# Nanobody mutations at the surface of a helix-turn-helix protein

The target, a helix-turn-helix domain-containing protein: MPALVTAQDAAHYTGRPVGTIWRWASEGRITRYGTGRNVRYDVMEMTPRTFDEWTGEVVPGEPPPLPERAPRAA

The starting binder, a nanobody (VHH): QLQLVESGGGLVQPGGSLRLSCEASGFIVSNYIMAWYRQAPGKQRELVAFILTYGVTIYADSVKGRFTISRDNAKNTVYLQMNSLRPEDTAIYYCAKVITGFNRKAYHYWGKGTPVTVSS

Computed backbone of the complex, before any changes:
């Protein structure tokens, strides 16, 4: 079952700006659920932010990979 | 070394309450998504609830309003408060550590499970 959250919750989870969440969805890196104000994203597809013990800084989660493309017609 | 130990299951009458505990060792529960799942005989394991790293909670529709997931970071423990229990809640309940975003997939580390029976 997906863990559906708002873009703002996904931004908090990953340590990325909300605009990055929107870009990931537009690039097909994450799945977009619903439309308009009801849009949600599945954090199961996303790497959480971490805490870097050496620097003391929050390290954002790595971007999800681009989706595999359909095979080209011969 | 990584370990999840569930407790608090048992036999309870319909309408009753139970509180499940999941004590973790080998990692800090607040750094991960923690979850409760359940599996009834002859059925697939299904999600009950998630608690995200900074406390956002998500529930399956079948338990929303009756069950509450929470955690106590000082005790490194996750709870499931189950109220208004019904016979259909009868299952083995599993705690899980969830690792997300590994090639857009999630992976689970499962506890042993604690049985819950709701019956007259």
């Amino acid at each position: 079952m997906p863990a559906l959250v708002t873009a703002q919750d996904a931004a908090h989870y990953t340590g990325r700006p909300v605009g990055t969440i929107w870009r990931w969805a537009s690039e097909g890196r994450i799945t977009r659920y619903g439309t308009g104000r009801n849009v949600r994203y599945d954090v199961m597809e996303m790497t959480p932010r971490t805490f870097d013990e050496w620097t003391g800084e929050v390290v954002p989660g790595e971007p999800p990979p681009l989706p595999e493309r359909a095979p080209r017609a011969a | 070394q990584l370990q999840l130990v569930e407790s608090g299951g048992g036999l309870v009458q319909p309408g009753g309450s139970l509180r499940l505990s999941c004590e973790a060792s080998g990692f800090i529960v607040s750094n991960y998504i923690m979850a409760w799942y359940r599996q009834a005989p002859g059925k697939q394991r299904e999600l009950v609830a998630f608690i995200l790293t900074y406390g956002v909670t998500i529930y399956a529709d079948s338990v929303k309003g009756r069950f509450t997931i929470s955690r106590d970071n000082a005790k490194n423990t996750v709870y499931l408060q189950m109220n208004s229990l019904r016979p259909e809640d009868t299952a083995i309940y599993y705690c899980a550590k969830v690792i997300t975003g590994f090639n857009r997939k999630a992976y689970h580390y499962w506890g042993k499970g604690t049985p819950v029976t709701v019956s007259s």

The site joins the target's N-terminal residues, M1 to V5, with helical residues D9, H12, Y13 and V43 to E45, bordered by loops carrying R29, M46 to R49 and P65. The binder initially meets target Y13 with all three CDRs, while CDR2 and CDR3 gather around target M44.

All structures and binding effects here come from computation, not measurement. Numbering runs sequentially along each chain, without an antibody scheme, and every mutation is in the binder.

## Mutant 1

Q: Is a gain, a loss or no change in binding predicted from F50P?

A: A loss. In CDR2, F50 rests against target A3 and M44, whereas the proline mutant cannot be placed reliably on the target. Proline removes the aromatic ring and a backbone NH, so it may both empty this space and distort the strand.

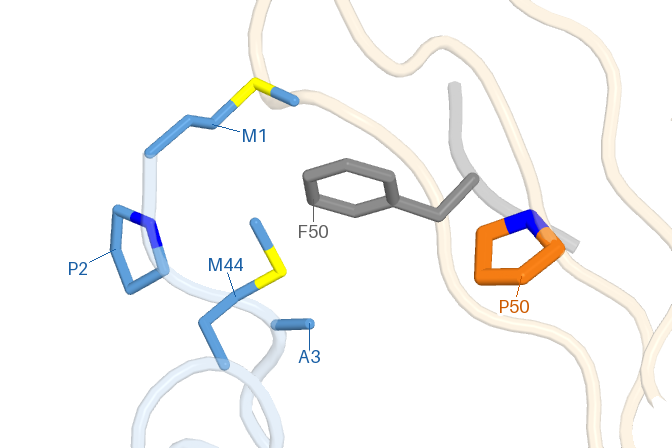
F50P near target M1, P2, A3 and M44, with the old side chain gray, the new one orange and target residues blue. Only one of the repeated predictions is pictured each time, with dashes for its possible hydrogen bonds; the text follows the consensus of the predictions, so the two can differ.

## Mutant 2

Q: Weaker or stronger in prediction: the binder with R104K?

A: Neither, and the starting design stays. In CDR3, R104 hydrogen-bonds to target T31 and the G28 and R29 backbones, packs against R29 and P65, and forms a salt bridge with E45. Lysine keeps the bond to target R29 and lies against E45 and P65. Another long, positive side chain apparently serves without arginine's whole network.

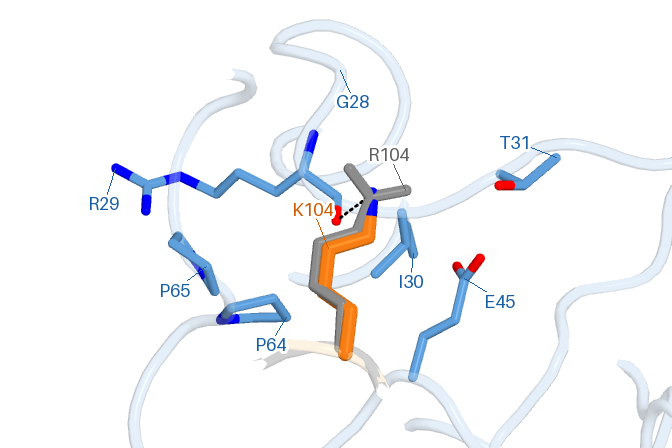
R104K among target G28, R29, T31, E45 and P65.

## Mutant 3

Q: How should I58V rank against the best design so far in predicted binding?

A: Below it. I58 in CDR2 packs against target A3, while valine, one carbon smaller, only grazes target L4 and V5. The likely cost is giving up that packing with almost nothing in exchange.

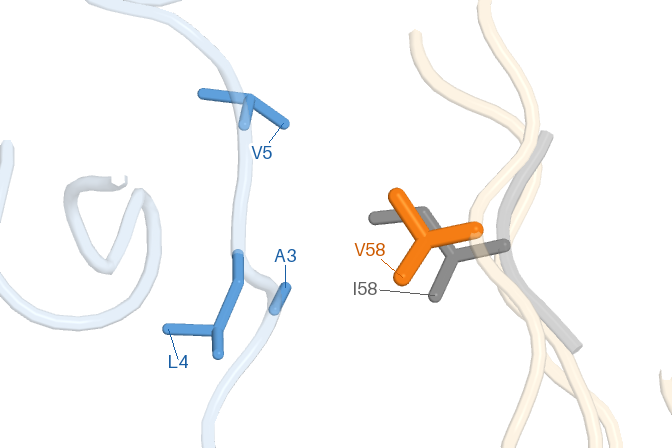
I58V beside target A3, L4 and V5.

## Mutant 4

Q: Is I33M predicted to be affinity-enhancing, affinity-reducing or neutral?

A: Affinity-enhancing. In CDR1, I33 touches target Y13, but methionine reaches target M44 instead, and binder L52 takes up contact with Y13. A flexible, unbranched side chain may let these hydrophobic neighbors fit together more closely. I33M is carried forward.

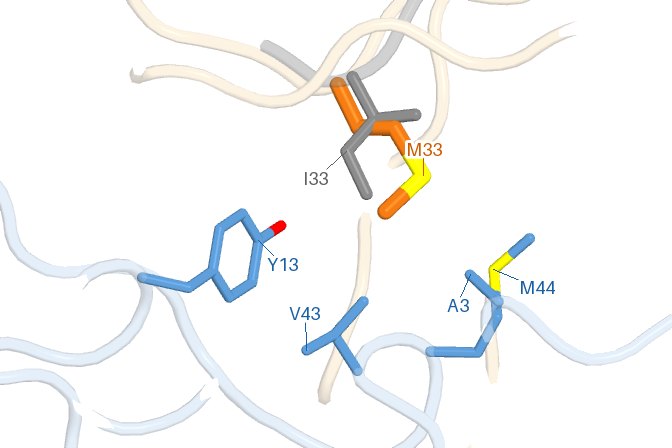
I33M with target A3, Y13, V43 and M44.

## Mutant 5

Q: Is modelled binding worse or better with T100F?

A: Worse. T100 in CDR3 hydrogen-bonds to target Y13 and the M46 backbone while touching M44. Phenylalanine has no hydroxyl for those bonds and meets target P48 instead. The binder shifts, gaining contacts with target M1, A3 and V43, but its Y54 leaves target H12 and its G101 loses backbone bonds to target M44 and T47. The new packing seems a poor exchange for the polar network.

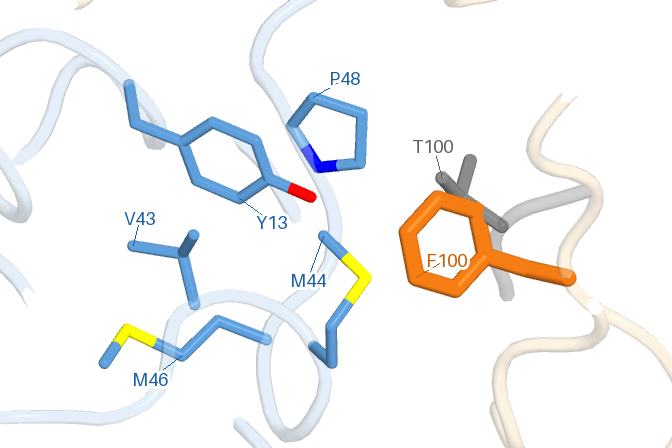
T100F near target Y13, M44, M46 and P48, with the old binder laid onto the new pose.

## Mutant 6

Q: Gain, loss or no change in computed affinity from V98W?

A: A large loss. V98 in CDR3 sits against target M44, and with tryptophan no dependable binding arrangement emerges. The double ring is probably too bulky for a space that suits valine.

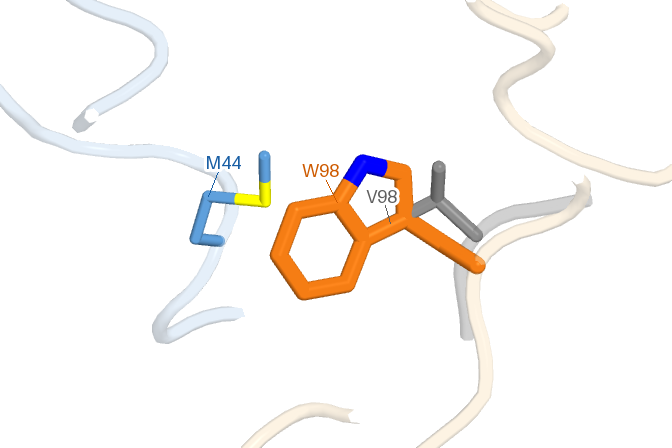
V98W beside target M44, with the mutant laid onto the earlier design's pose.

## Mutant 7

Q: Is the binder with M33F and L52F expected to be weaker or stronger?

A: Much weaker. Binder M33 contacts target M44, and L52 in CDR2 contacts target Y13 and V43. The double mutant finds no convincing fit. Two rigid rings may crowd this patch, though neither mutation can be blamed individually.

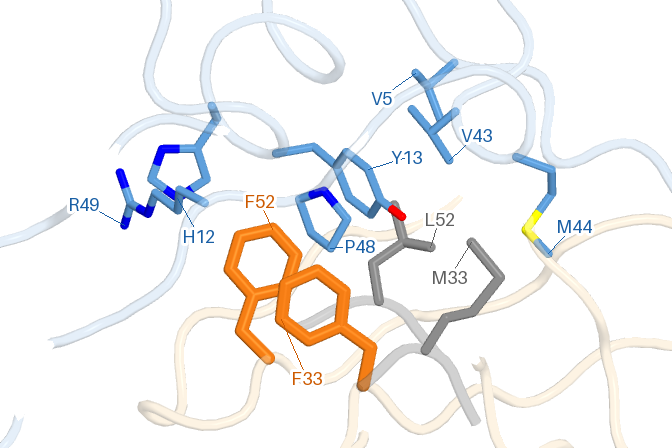
M33F and L52F amid target residues including Y13, V43 and M44.

## Mutant 8

Q: Where should R104S stand against the best design so far in modelled binding?

A: Far below it. Arginine bonds to the target's G28 and R29 backbones, touches P65 and pairs with the charge of E45. Serine merely touches target E45, the binder shifts, and its G101 loses the backbone bond to target M44. Since lysine is tolerated, length, positive charge or both appear to matter.

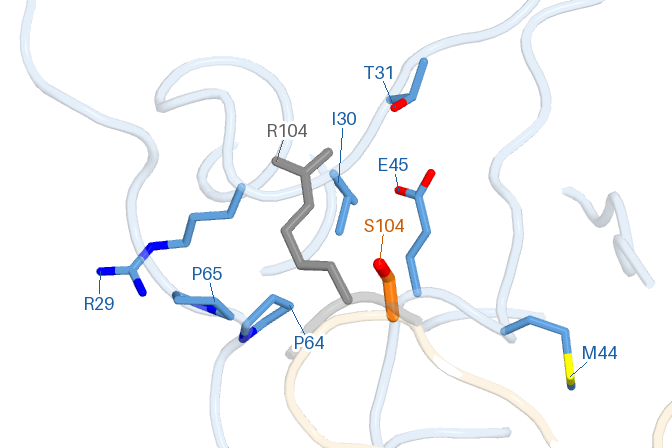
R104S with target R29, M44, E45 and P65.

## Mutant 9

Q: Does Y54F classify as enhancing, reducing or neutral for predicted affinity?

A: Enhancing. In the best design so far, Y54 of CDR2 lies against target H12, Y13 and R49, hydrogen-bonding to R49 and the H12 backbone. Phenylalanine gives up those bonds and packs against target D9, H12 and Y13. The ring seems to be the useful part, perhaps because the hydroxyl's bonds do not repay its removal from water. Y54F is carried forward with I33M.

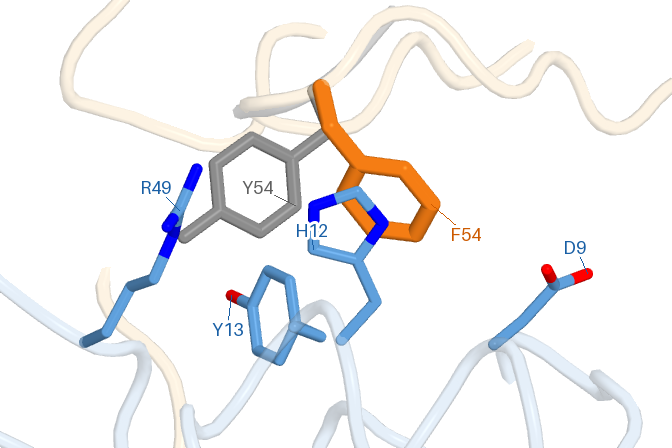
Y54F beside target D9, H12, Y13 and R49.

## Mutant 10

Q: Is predicted binding worse or better with A106Y?

A: Far worse. At this CDR3 position, alanine and tyrosine both touch target M44, so the contacts alone do not explain the drop. Accommodating the much larger side chain may strain the loop.

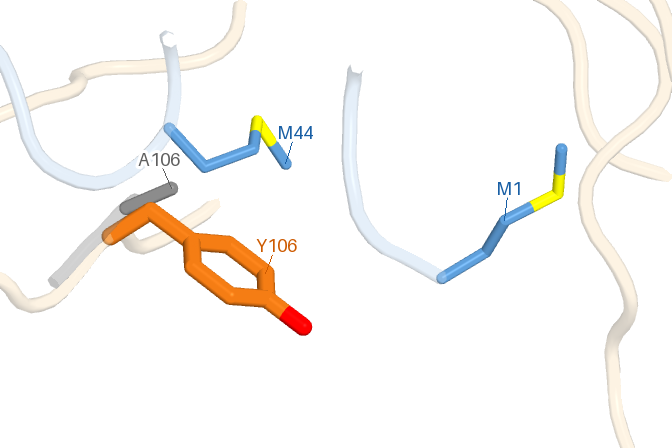
A106Y near target M1 and M44.

## Mutant 11

Q: Should we expect a gain, a loss or no change in binding from T100G?

A: A large loss. Threonine links target Y13 to the M46 backbone through hydrogen bonds and rests on M44, while the glycine mutant has no reliable bound position. Removing the side chain takes away those interactions and may also leave CDR3 too flexible.

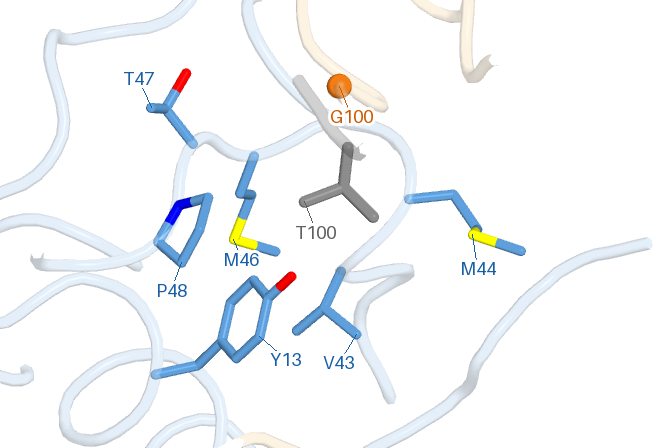
T100G near target Y13, M44 and M46, with the mutant laid onto the earlier design's pose.

## Mutant 12

Q: Weaker or stronger, as modelled: the binder with K105D?

A: Much weaker. K105 in CDR3 only brushes target M44, and aspartate makes no lasting contact, so direct contacts explain little. Reversing the charge might disturb the loop or its approach to acidic target residues such as E45.

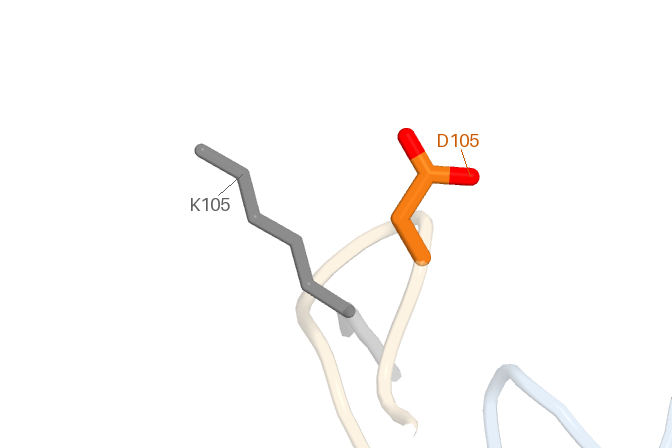
K105D, with the old binder laid onto the new pose and no target residue close enough to draw.

## Mutant 13

Q: How should the mutant with I58Y and T100F rank against the best design so far in computed binding?

A: Far below it. Binder position 58 leaves target A3 and V5 to pack against D9 and Y13 and hydrogen-bond to H12 and the Y13 backbone. Binder F100 touches target M44, T47 and P48 but lacks threonine's bonds to Y13 and M46. The binder shifts, and its F50 comes off target M44. T100F is unfavorable alone and probably contributes, while the share of I58Y is unknown.

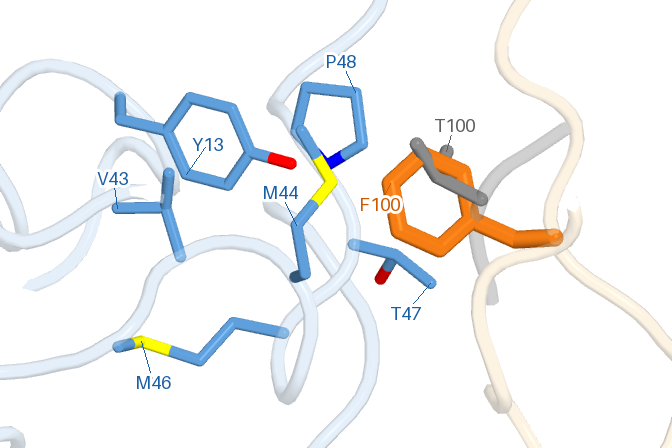
T100F of the double mutant near target Y13, M44, T47 and P48, with the old binder laid onto the new pose.

## Mutant 14

Q: Is A106M expected to enhance affinity, reduce it or be neutral?

A: To reduce it sharply. Alanine's methyl group sits against target M44, but with methionine no trustworthy complex is predicted. Together with A106Y, this suggests too little room even for a flexible large side chain.

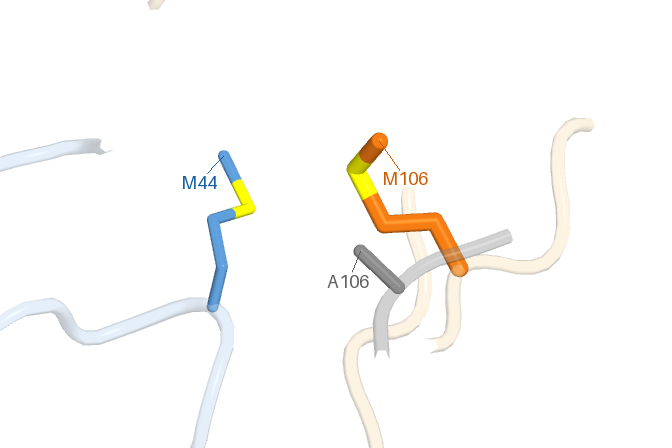
A106M beside target M44.

## Mutant 15

Q: Is computed binding worse or better with F54H and I58N?

A: Better. Binder H54 keeps a ring against target H12 and Y13 but lets go of D9. Binder N58 trades packing against target A3 and V5 for a hydrogen bond to the L4 backbone, a natural partner for its amide.

Elsewhere, binder M33, E46 and L47 gain contacts with target V43, M1 and A3, respectively, while binder F50 leaves target M44. The benefit may come from a closer hold on the target's N-terminus, but neither mutation can be credited alone. Both are carried forward with I33M.

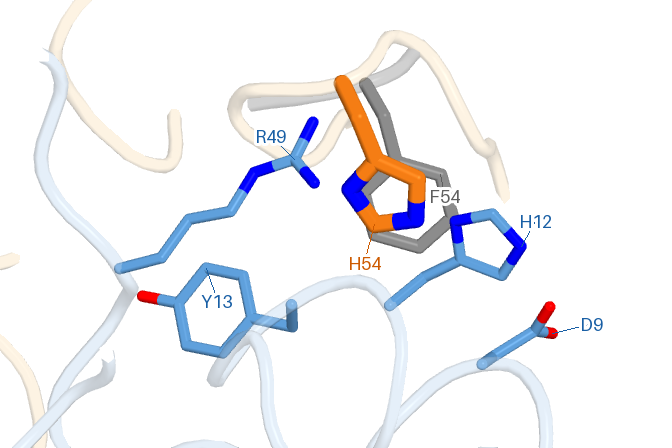
F54H of the double mutant with target D9, H12, Y13 and R49.

## Mutant 16

Q: Gain, loss or no change in predicted binding from F50Y?

A: A large loss. Binder F50 now lies against target A3 and V5, and the tyrosine mutant settles into no credible arrangement. The only addition is a hydroxyl, which probably finds neither space nor a bonding partner in this nonpolar contact.

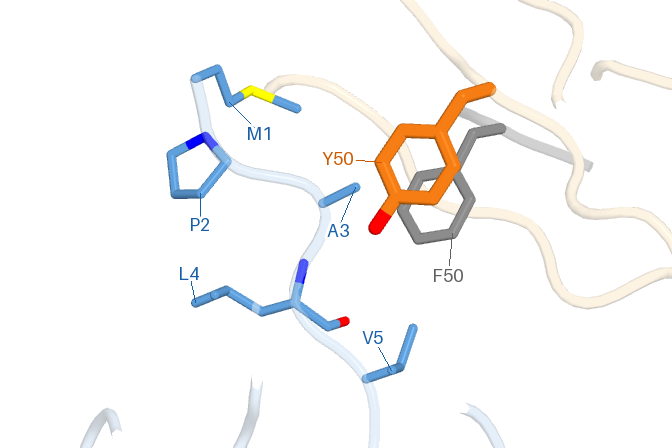
F50Y alongside target M1 through V5.

## Mutant 17

Q: Is the binder with A106H predicted to be weaker or stronger?

A: Much weaker. Alanine still touches target M44, whereas histidine leaves the binder without a dependable placement. Tyrosine, methionine and histidine differ in chemistry but all fare badly here, pointing to size as the likely problem.

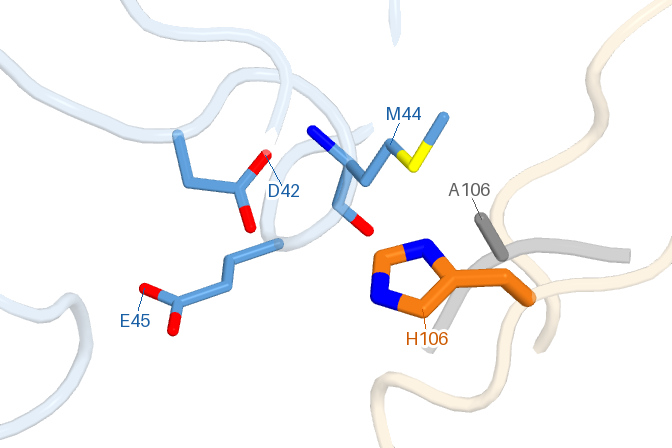
A106H near target D42, M44 and E45.

## Mutant 18

Q: Where should K105L rank against the best design so far in predicted binding?

A: Far below it. Lysine makes glancing contact with target M44, and leucine has no consistent partner, so the contacts again leave the result unexplained. As neutral and acidic replacements both suffer, lysine may contribute through its charge or by supporting the shape of CDR3.

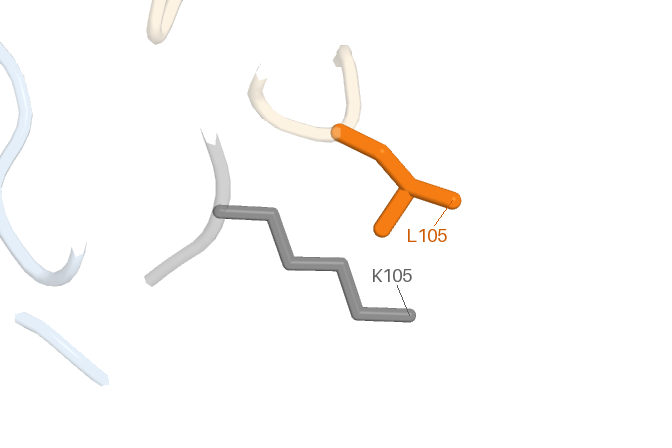
K105L, with the old binder laid onto the new pose and no target residue near enough to show.

## The best design and what the target favors

The best design overall: QLQLVESGGGLVQPGGSLRLSCEASGFIVSNYMMAWYRQAPGKQRELVAFILTHGVTNYADSVKGRFTISRDNAKNTVYLQMNSLRPEDTAIYYCAKVITGFNRKAYHYWGKGTPVTVSS

It differs from the start by I33M, Y54H and I58N and is predicted to bind far better, with moderate confidence in the modelled interface.

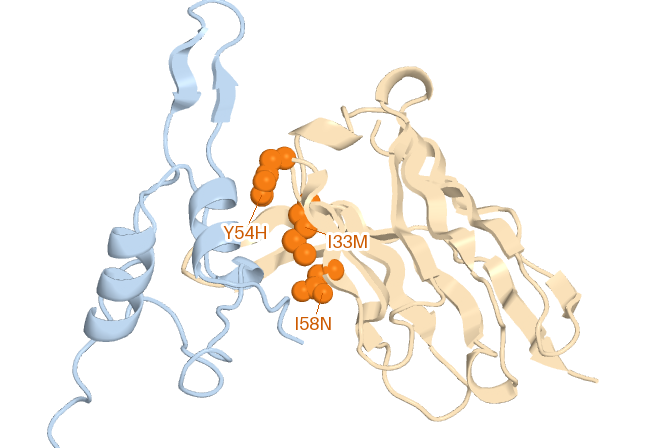
The whole final complex, with the target pale blue, the binder pale orange and side chains that differ from the start as orange spheres.

The predictions favor a close hydrophobic fit around target M44, supplied by a flexible methionine at binder position 33, a compact valine at 98 and a small alanine at 106. Beside this patch, binder T100 offers a hydroxyl to target Y13 and the M46 backbone, and binder G101 bonds through its backbone to target M44 and T47. Binder position 104 appears to need a long, positive side chain, arginine or lysine, to reach the target's R29 loop. Lysine is best retained at 105 despite its scant contact.

In CDR2, the predictions favor phenylalanine at 50 against target A3 and V5, with leucine retained at 52 against target Y13. At 54, a ring without tyrosine's hydroxyl suits target H12 and Y13, and the best combination pairs histidine there with asparagine at 58, bonded to the target's L4 backbone.

They argue against added bulk at binder positions 98 and 106, paired phenylalanines at 33 and 52, proline or tyrosine at 50, valine at 58, losing the hydroxyl at 100, and removing the positive side chains at 104 or 105.